# Designing a minibinder against a Streptomyces helix-turn-helix regulator

A tryptophan on one of the target's helices was the landmark of this site, with a second tryptophan in the loop just before it. The target was a helix-turn-helix transcriptional regulator from Streptomyces, possibly a single domain of the full protein.

Target sequence: MARIGLDDHEGICGVAAAISVIDGKWKTTLLWLLESGPHRPGELRRKVPRLSEKVLTQALREMEEDGIVHRETHDVVPLKTVYSLTEQGLALSRVLAPLSDWGHGHLDWLAEARRAAS

Starting binder: SGQAEVIEEELRERLSPEGYREAAALYRKVRAATDPEERVSYALQTIAVVAEEDDRLHFQMTLLLLPF

Here is the predicted structure of the unmutated complex.
């Protein structure tokens, strides 16, 4: 690997550690959705076309294991489960805004470069 | 409009022809939408099409299309 820390994010690079938490399928999308507040699994599925219950459950479980999602289960019939971001998940969501801003600026640069190469 | 051209070129280069046609059509609806909820709905649909074919592009499109 040409960049240091991307092979072993545990000991080398904080950027790699942050990316490893959210680079799994759907995880960044779920982070974005949960930033607006707690959601039941059905609400998440209705907002994201083609997201199966199995894939959603797996992503949320991994995010819970990584400490960025909190799962609350209410002992009622039928069983009611609600997901939300932890303090760590909210903090992670906030650092994505400047990254998004940089990406948009870089797209502008790329558009100009492609125009010049035509 | 320069951003849009770059994004559509990425979709064309990375997706199958059928995936490109579907994702590009949805992305153009994202751009045309005036209602924020409609715009997000089309953004999520675009992201879903990309997710079926290209994990890196899926991650990139999520960061680009959703308002963090």

The binder had 68 residues, forming four helices and a short tail. Its third helix lay against the target's W26, W32, P49 and R50, its fourth helix and tail ran past the target's T28, T29 and L96, and its first helix met the target's H104 and L107.

All structures and binding changes here were computed from modelled interfaces, and none was measured. Each step mutated the running best and was compared with it.

## 1. T62Q

T62Q, in the binder's fourth helix, gave a large predicted gain. The threonine had packed against the target's T28 and T29 and hydrogen-bonded to T29. Glutamine kept that bond and the T28 packing, and added hydrogen bonds to the backbone of both residues. Its polar end probably reached backbone groups that the short, branched threonine could not. This design became the running best.

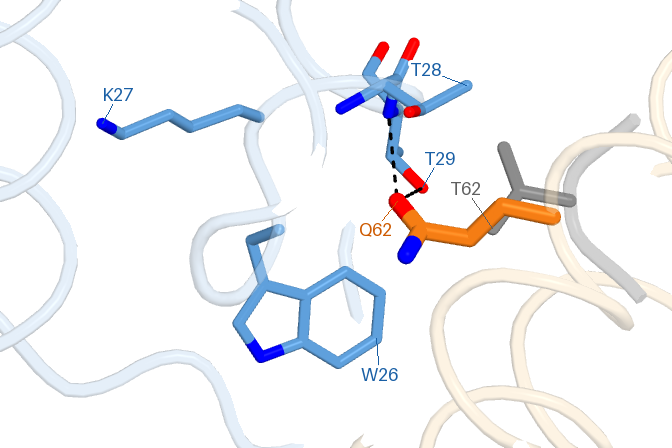
T62Q beside the target's W26, K27, T28 and T29, with the old side chain gray, the new one orange and target residues blue. Here and below, any dashes link polar atoms that lie close in one sampled model; a bond that most other predictions lack is treated as absent in the text.

## 2. L66F

Placing L66F in the binder's tail was expected to reduce affinity. Both side chains packed against the target's T29 and W32, so the larger ring found no new partner. Elsewhere, binder F68 picked up the target's L31, while binder E52 lost its salt bridge to the target's R50. The local contacts did not explain the loss, and leucine stayed.

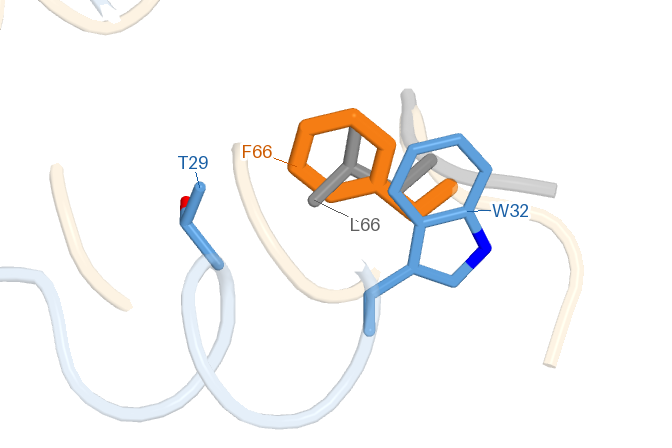
L66F with the target's T29 and W32.

## 3. Q3E and V40A

Q3E in the first helix and V40A in the third were together predicted to stabilize the complex. Like the glutamine, E3 hydrogen-bonded to the target's H104 and packed on H104 and L107. However, it lost the bond to the H104 backbone and brought a negative charge near the target's D108, to which it made a backbone hydrogen bond. A40 only grazed the target's W32, where valine had packed, and binder F68 gained contact with the target's A97.

These contacts offered no clear reason for the gain, and neither mutation could be credited alone. Both were carried forward.

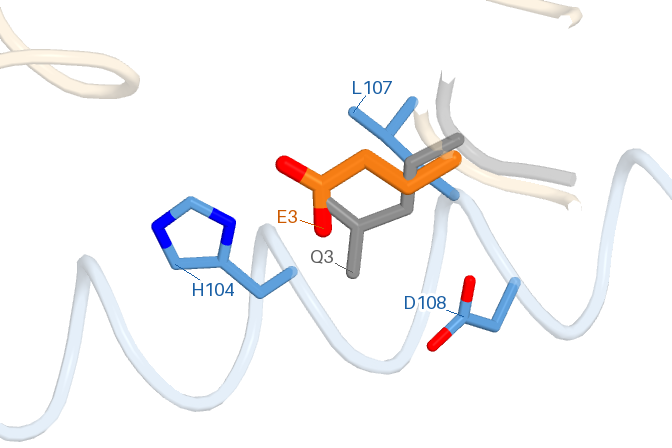
Q3E with the target's H104, L107 and D108.

## 4. A24V

A24V, in the second helix, left predicted affinity essentially unchanged. Neither alanine nor valine made steady contact with the target, so the extra hydrophobic bulk had nothing there to cover. The mutation was not kept.

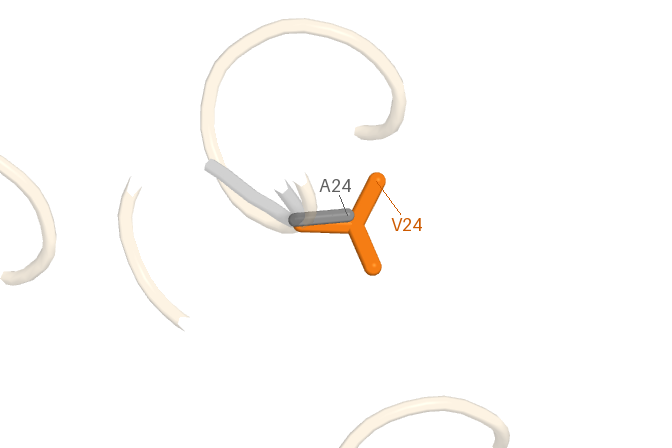
A24V, with no target residue close enough to draw.

## 5. E37D

With E37D in the third helix, the complex was predicted to be about as stable as before. The side chain became shorter but kept its charge, and neither version engaged the target consistently. The running best retained glutamate.

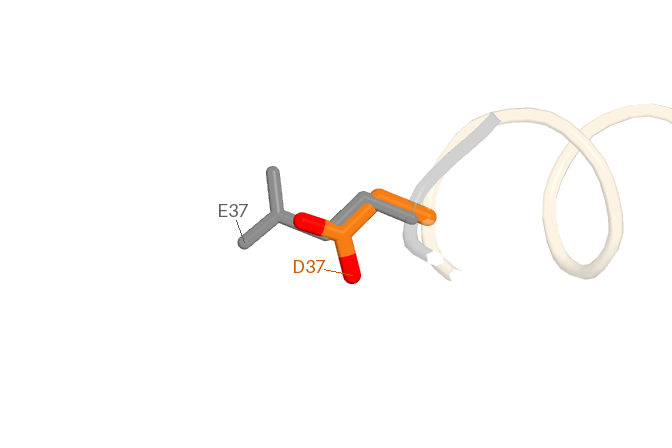
E37D, with no target residue near enough to be shown.

## 6. E52D

E52D, further along the third helix, came out neutral in the prediction. In the running best, the glutamate only packed against the target's R50, whereas aspartate formed a salt bridge with it. Exposed charge pairs compete with water and often contribute little, which may be why this one brought no benefit. E52 remained.

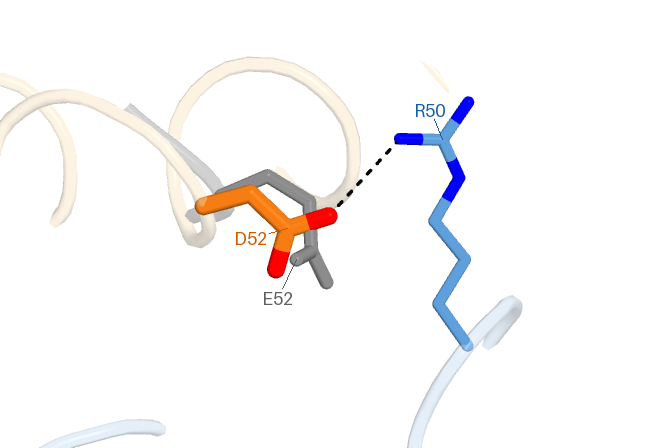
E52D next to the target's R50.

## 7. F68Y

Changing the binder's last residue with F68Y produced a predicted loss. Phenylalanine had rested against the target's T28, W32, L96 and A97. Tyrosine added a hydrogen bond to the T28 backbone but no longer packed on A97, and binder F59 lost contact with the target's I19. The new bond may not have repaid the cost of putting a hydroxyl into a largely nonpolar pocket. Phenylalanine was retained.

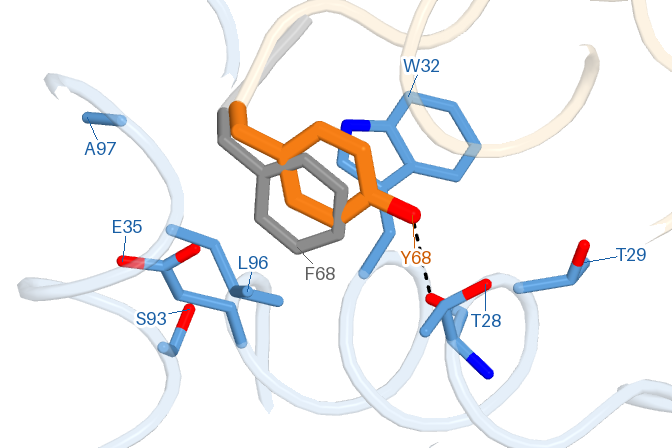
F68Y among the target's T28, T29, W32, E35, S93, L96 and A97.

## 8. E3Q and F68R

The combination of E3Q and F68R was predicted to destabilize the complex. Returning to glutamine restored the hydrogen bond to the target's H104 backbone and removed the like charge near its D108. R68 formed a salt bridge with the target's E35 and still touched L96 and A97, but gave up T28 and W32. Losing the aromatic packing was a plausible cause, although this step could not separate the mutations. Both were dropped.

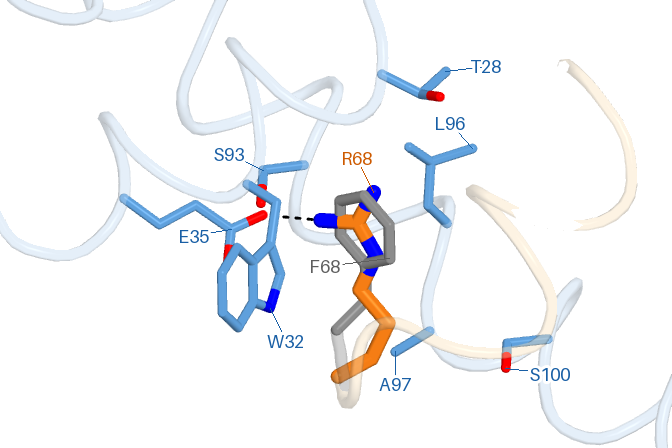
F68R among the target's T28, W32, E35, S93, L96, A97 and S100.

## 9. L66F

L66F, now on the running best carrying E3 and A40, again gave a predicted loss. The ring touched the same target residues as leucine, T29 and W32, and this time the neighboring binder P67 lost its backbone hydrogen bond to W32. A bulkier residue may have disturbed how the tail settled, though the contact lost differed from that in step 2. L66 was kept.

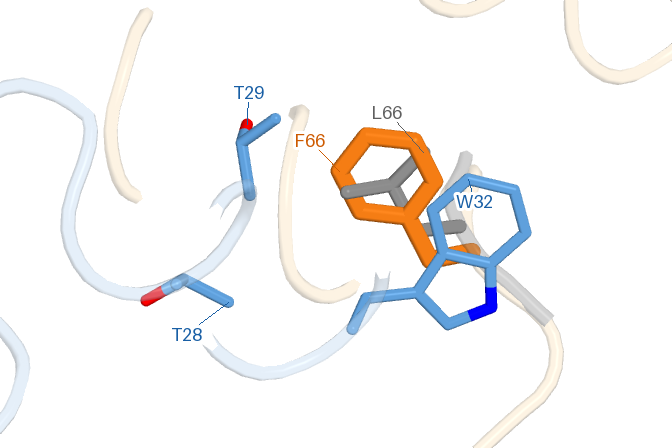
L66F beside the target's T28, T29 and W32.

## 10. Q62D

Q62D made no appreciable difference to expected affinity. Aspartate preserved glutamine's hydrogen bonds to the target's T29, including its backbone, and packed on both T28 and T29. Around it, binder F59 gained the target's T28, while binder I47 and A48 lost their packing on the target's W26.

Glutamine and aspartate both bonded to the T29 backbone, which the original threonine had not. That suggested a well-placed polar group mattered more here than length or charge. The running best kept Q62.

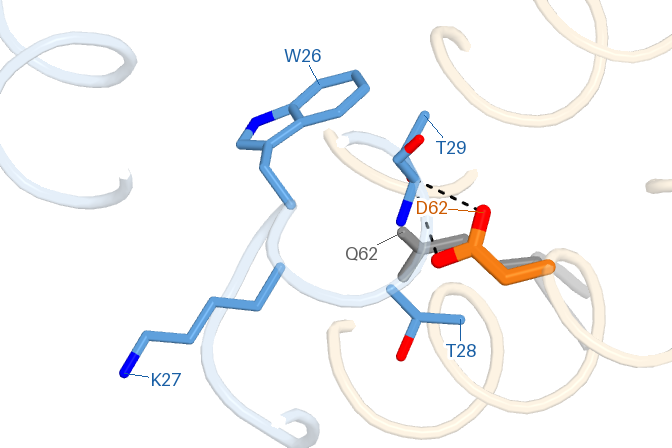
Q62D with the target's W26, K27, T28 and T29.

## 11. F68R

On its own, F68R was expected to reduce affinity. Arginine paired with the target's E35 and hydrogen-bonded to its S93, but lost phenylalanine's packing on T28 and W32. Binder I7 was not among the altered contacts, but closer by, binder L63 lost its backbone bond to the target's S100. The arginine was therefore enough for a predicted loss without E3Q, probably because polar contacts at the pocket's edge could not replace a ring inside it. It was rejected.

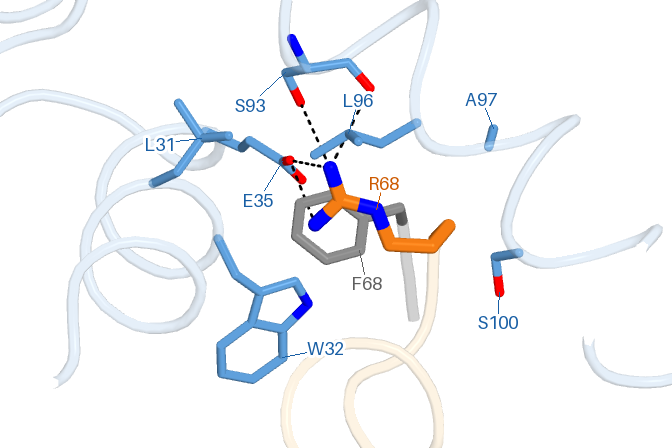
F68R with the target's L31, W32, E35, S93, L96, A97 and S100.

## 12. E22Q and L64I

Pairing E22Q in the second helix with L64I in the fourth gave neither a predicted gain nor a loss. The salt bridge from position 22 to the target's R50 became a hydrogen bond. I64 kept the backbone bond to the target's H104 and the packing on L107, but no longer packed on H104. These conservative changes seemed tolerated together, and neither was adopted.

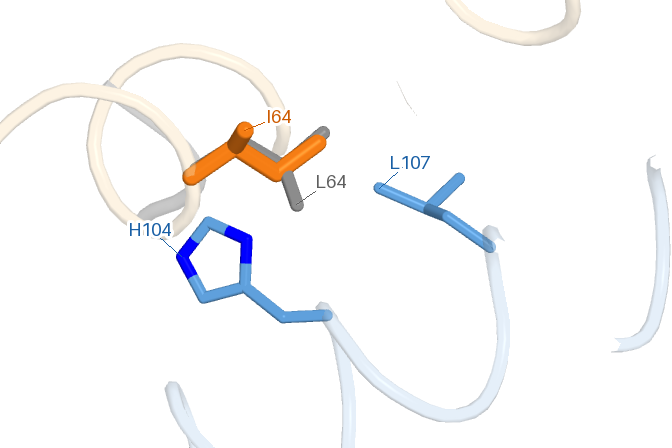
L64I against the target's H104 and L107.

## 13. E22Y and F68A

A predicted loss followed from E22Y together with F68A. Tyrosine gave up the salt bridge to the target's R50 and found no steady partner. Alanine reached only the target's A97, leaving T28, W32 and L96 without the ring. An underfilled pocket fitted the earlier results at position 68, but the lost salt bridge could also have contributed. The running best was unchanged.

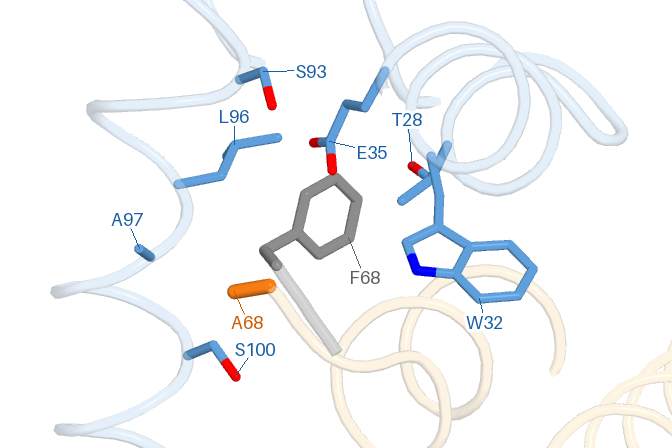
F68A among the target's T28, W32, E35, S93, L96, A97 and S100.

## 14. E3W

E3W, in the first helix, was predicted to destabilize the complex. Tryptophan packed on the target's L107, A111 and R114, but abandoned the hydrogen bonds with H104 and D108. Binder E5 also lost a salt bridge to the target's R115, and binder I7 came off the target's L107. Glutamine and glutamate had both bonded to H104, so the bulky ring may have cost the helix a polar anchor. E3 stayed.

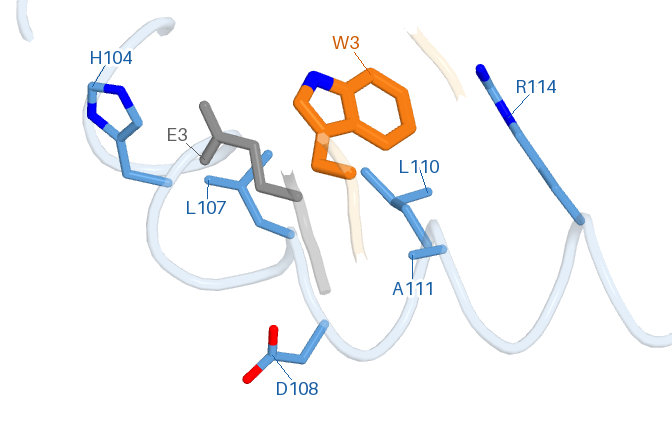
E3W with the target's H104, L107, D108, L110, A111 and R114.

## 15. L44R

For L44R in the third helix, the predicted loss was large. Leucine had made only glancing contact with the target's W26, T29, W32, K47 and P49. Arginine packed on the target's L33 and K47 and hydrogen-bonded to the K47 backbone. Despite these firmer contacts, it placed a positive charge in mostly nonpolar surroundings and beside a lysine, which probably outweighed them. The mutation was discarded.

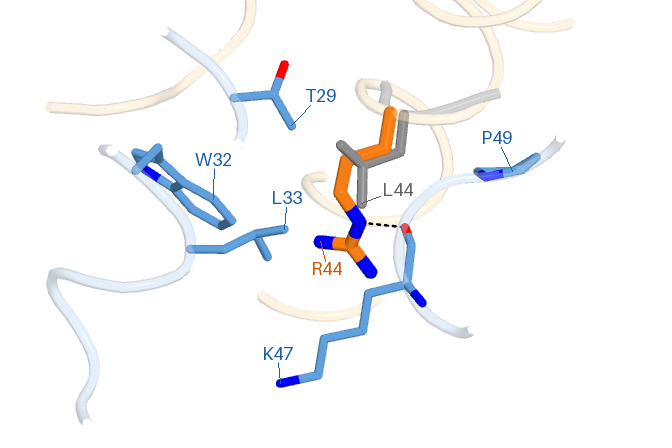
L44R near the target's T29, W32, L33, K47 and P49.

## 16. L64N and P67F

L64N in the fourth helix, combined with P67F in the tail, was expected to reduce affinity. Asparagine kept the backbone bond to the target's H104 but lost leucine's packing on H104 and L107.

Proline had packed on the target's W32 and bonded to it through the backbone. F67 instead lay against the target's T28, L31, W32 and L96, while binder F68 lost T28, W32 and L96. One ring apparently displaced the other, so little was added. Either mutation could have caused the loss, and neither was kept.

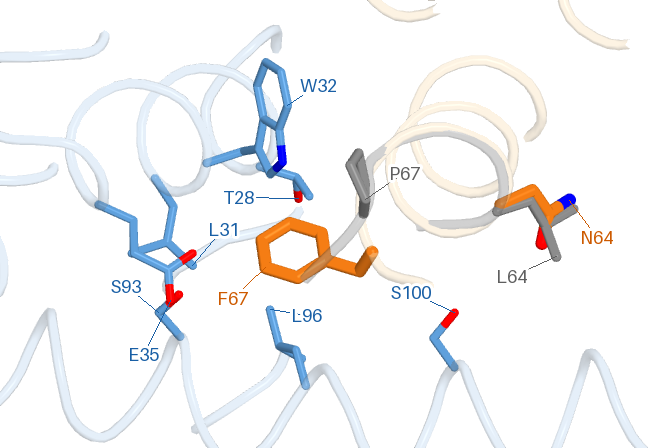
P67F and L64N, with the target's T28, L31, W32, E35, S93, L96 and S100.

## 17. L63I

L63I, in the fourth helix, was expected to enhance affinity. In the running best, leucine's only steady contact had been a backbone hydrogen bond to the target's S100. Isoleucine kept it and also packed on the target's L96 and S100, while binder A40 and L44 settled against the target's W32. The two side chains are isomers, so branching closer to the backbone probably gave a better fit. The mutation was carried forward.

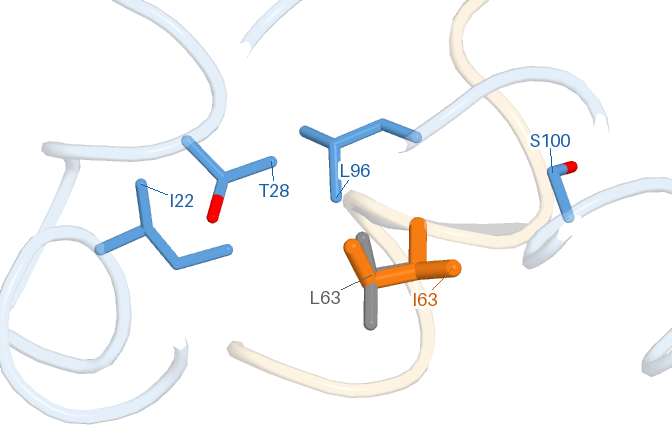
L63I with the target's I22, T28, L96 and S100.

## What this target wants from a binder

The best design came from step 17 and carried Q3E, V40A, T62Q and L63I. It showed a large predicted gain over the start, with a confidently modelled interface.

Final binder: SGEAEVIEEELRERLSPEGYREAAALYRKVRAATDPEERASYALQTIAVVAEEDDRLHFQMQILLLPF

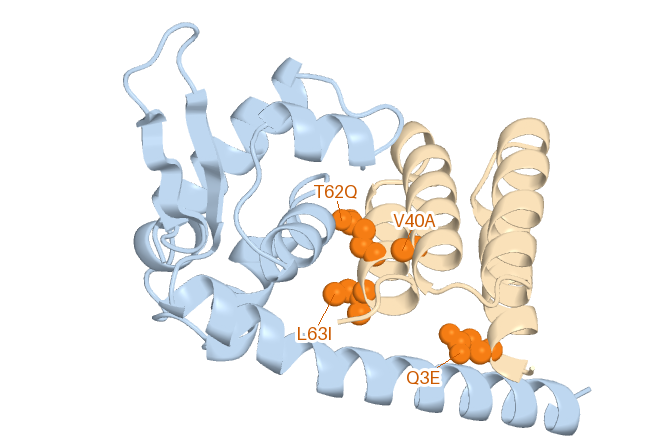
The final complex, with the target pale blue, the binder pale orange and side chains that differ from the start as orange spheres.

The predictions favored an interface built around the binder's fourth helix and tail. Position 62 did best with a polar group that bonded to the target's T29 backbone, either glutamine or aspartate. Position 63 favored isoleucine against the target's L96 and S100, and position 68 favored phenylalanine among the target's T28, W32, L96 and A97. Leucine suited position 66, and the best design kept nonpolar residues at 64 and 67.

Elsewhere, the predictions favored leucine over arginine at position 44 and a polar residue at position 3 that could bond to the target's H104. Binder I47, A48, A51 and H58 covered the target's W26, and binder F59 met its I19 and I22, but these positions were never varied.

The changes to avoid, according to the predictions, were a positive charge at 44, a hydroxyl or charge at 68, and bulky rings at 3 or 66. Conservative changes away from the interface or opposite the target's R50 offered little. New hydrogen bonds and salt bridges were not enough when they intruded on a nonpolar patch.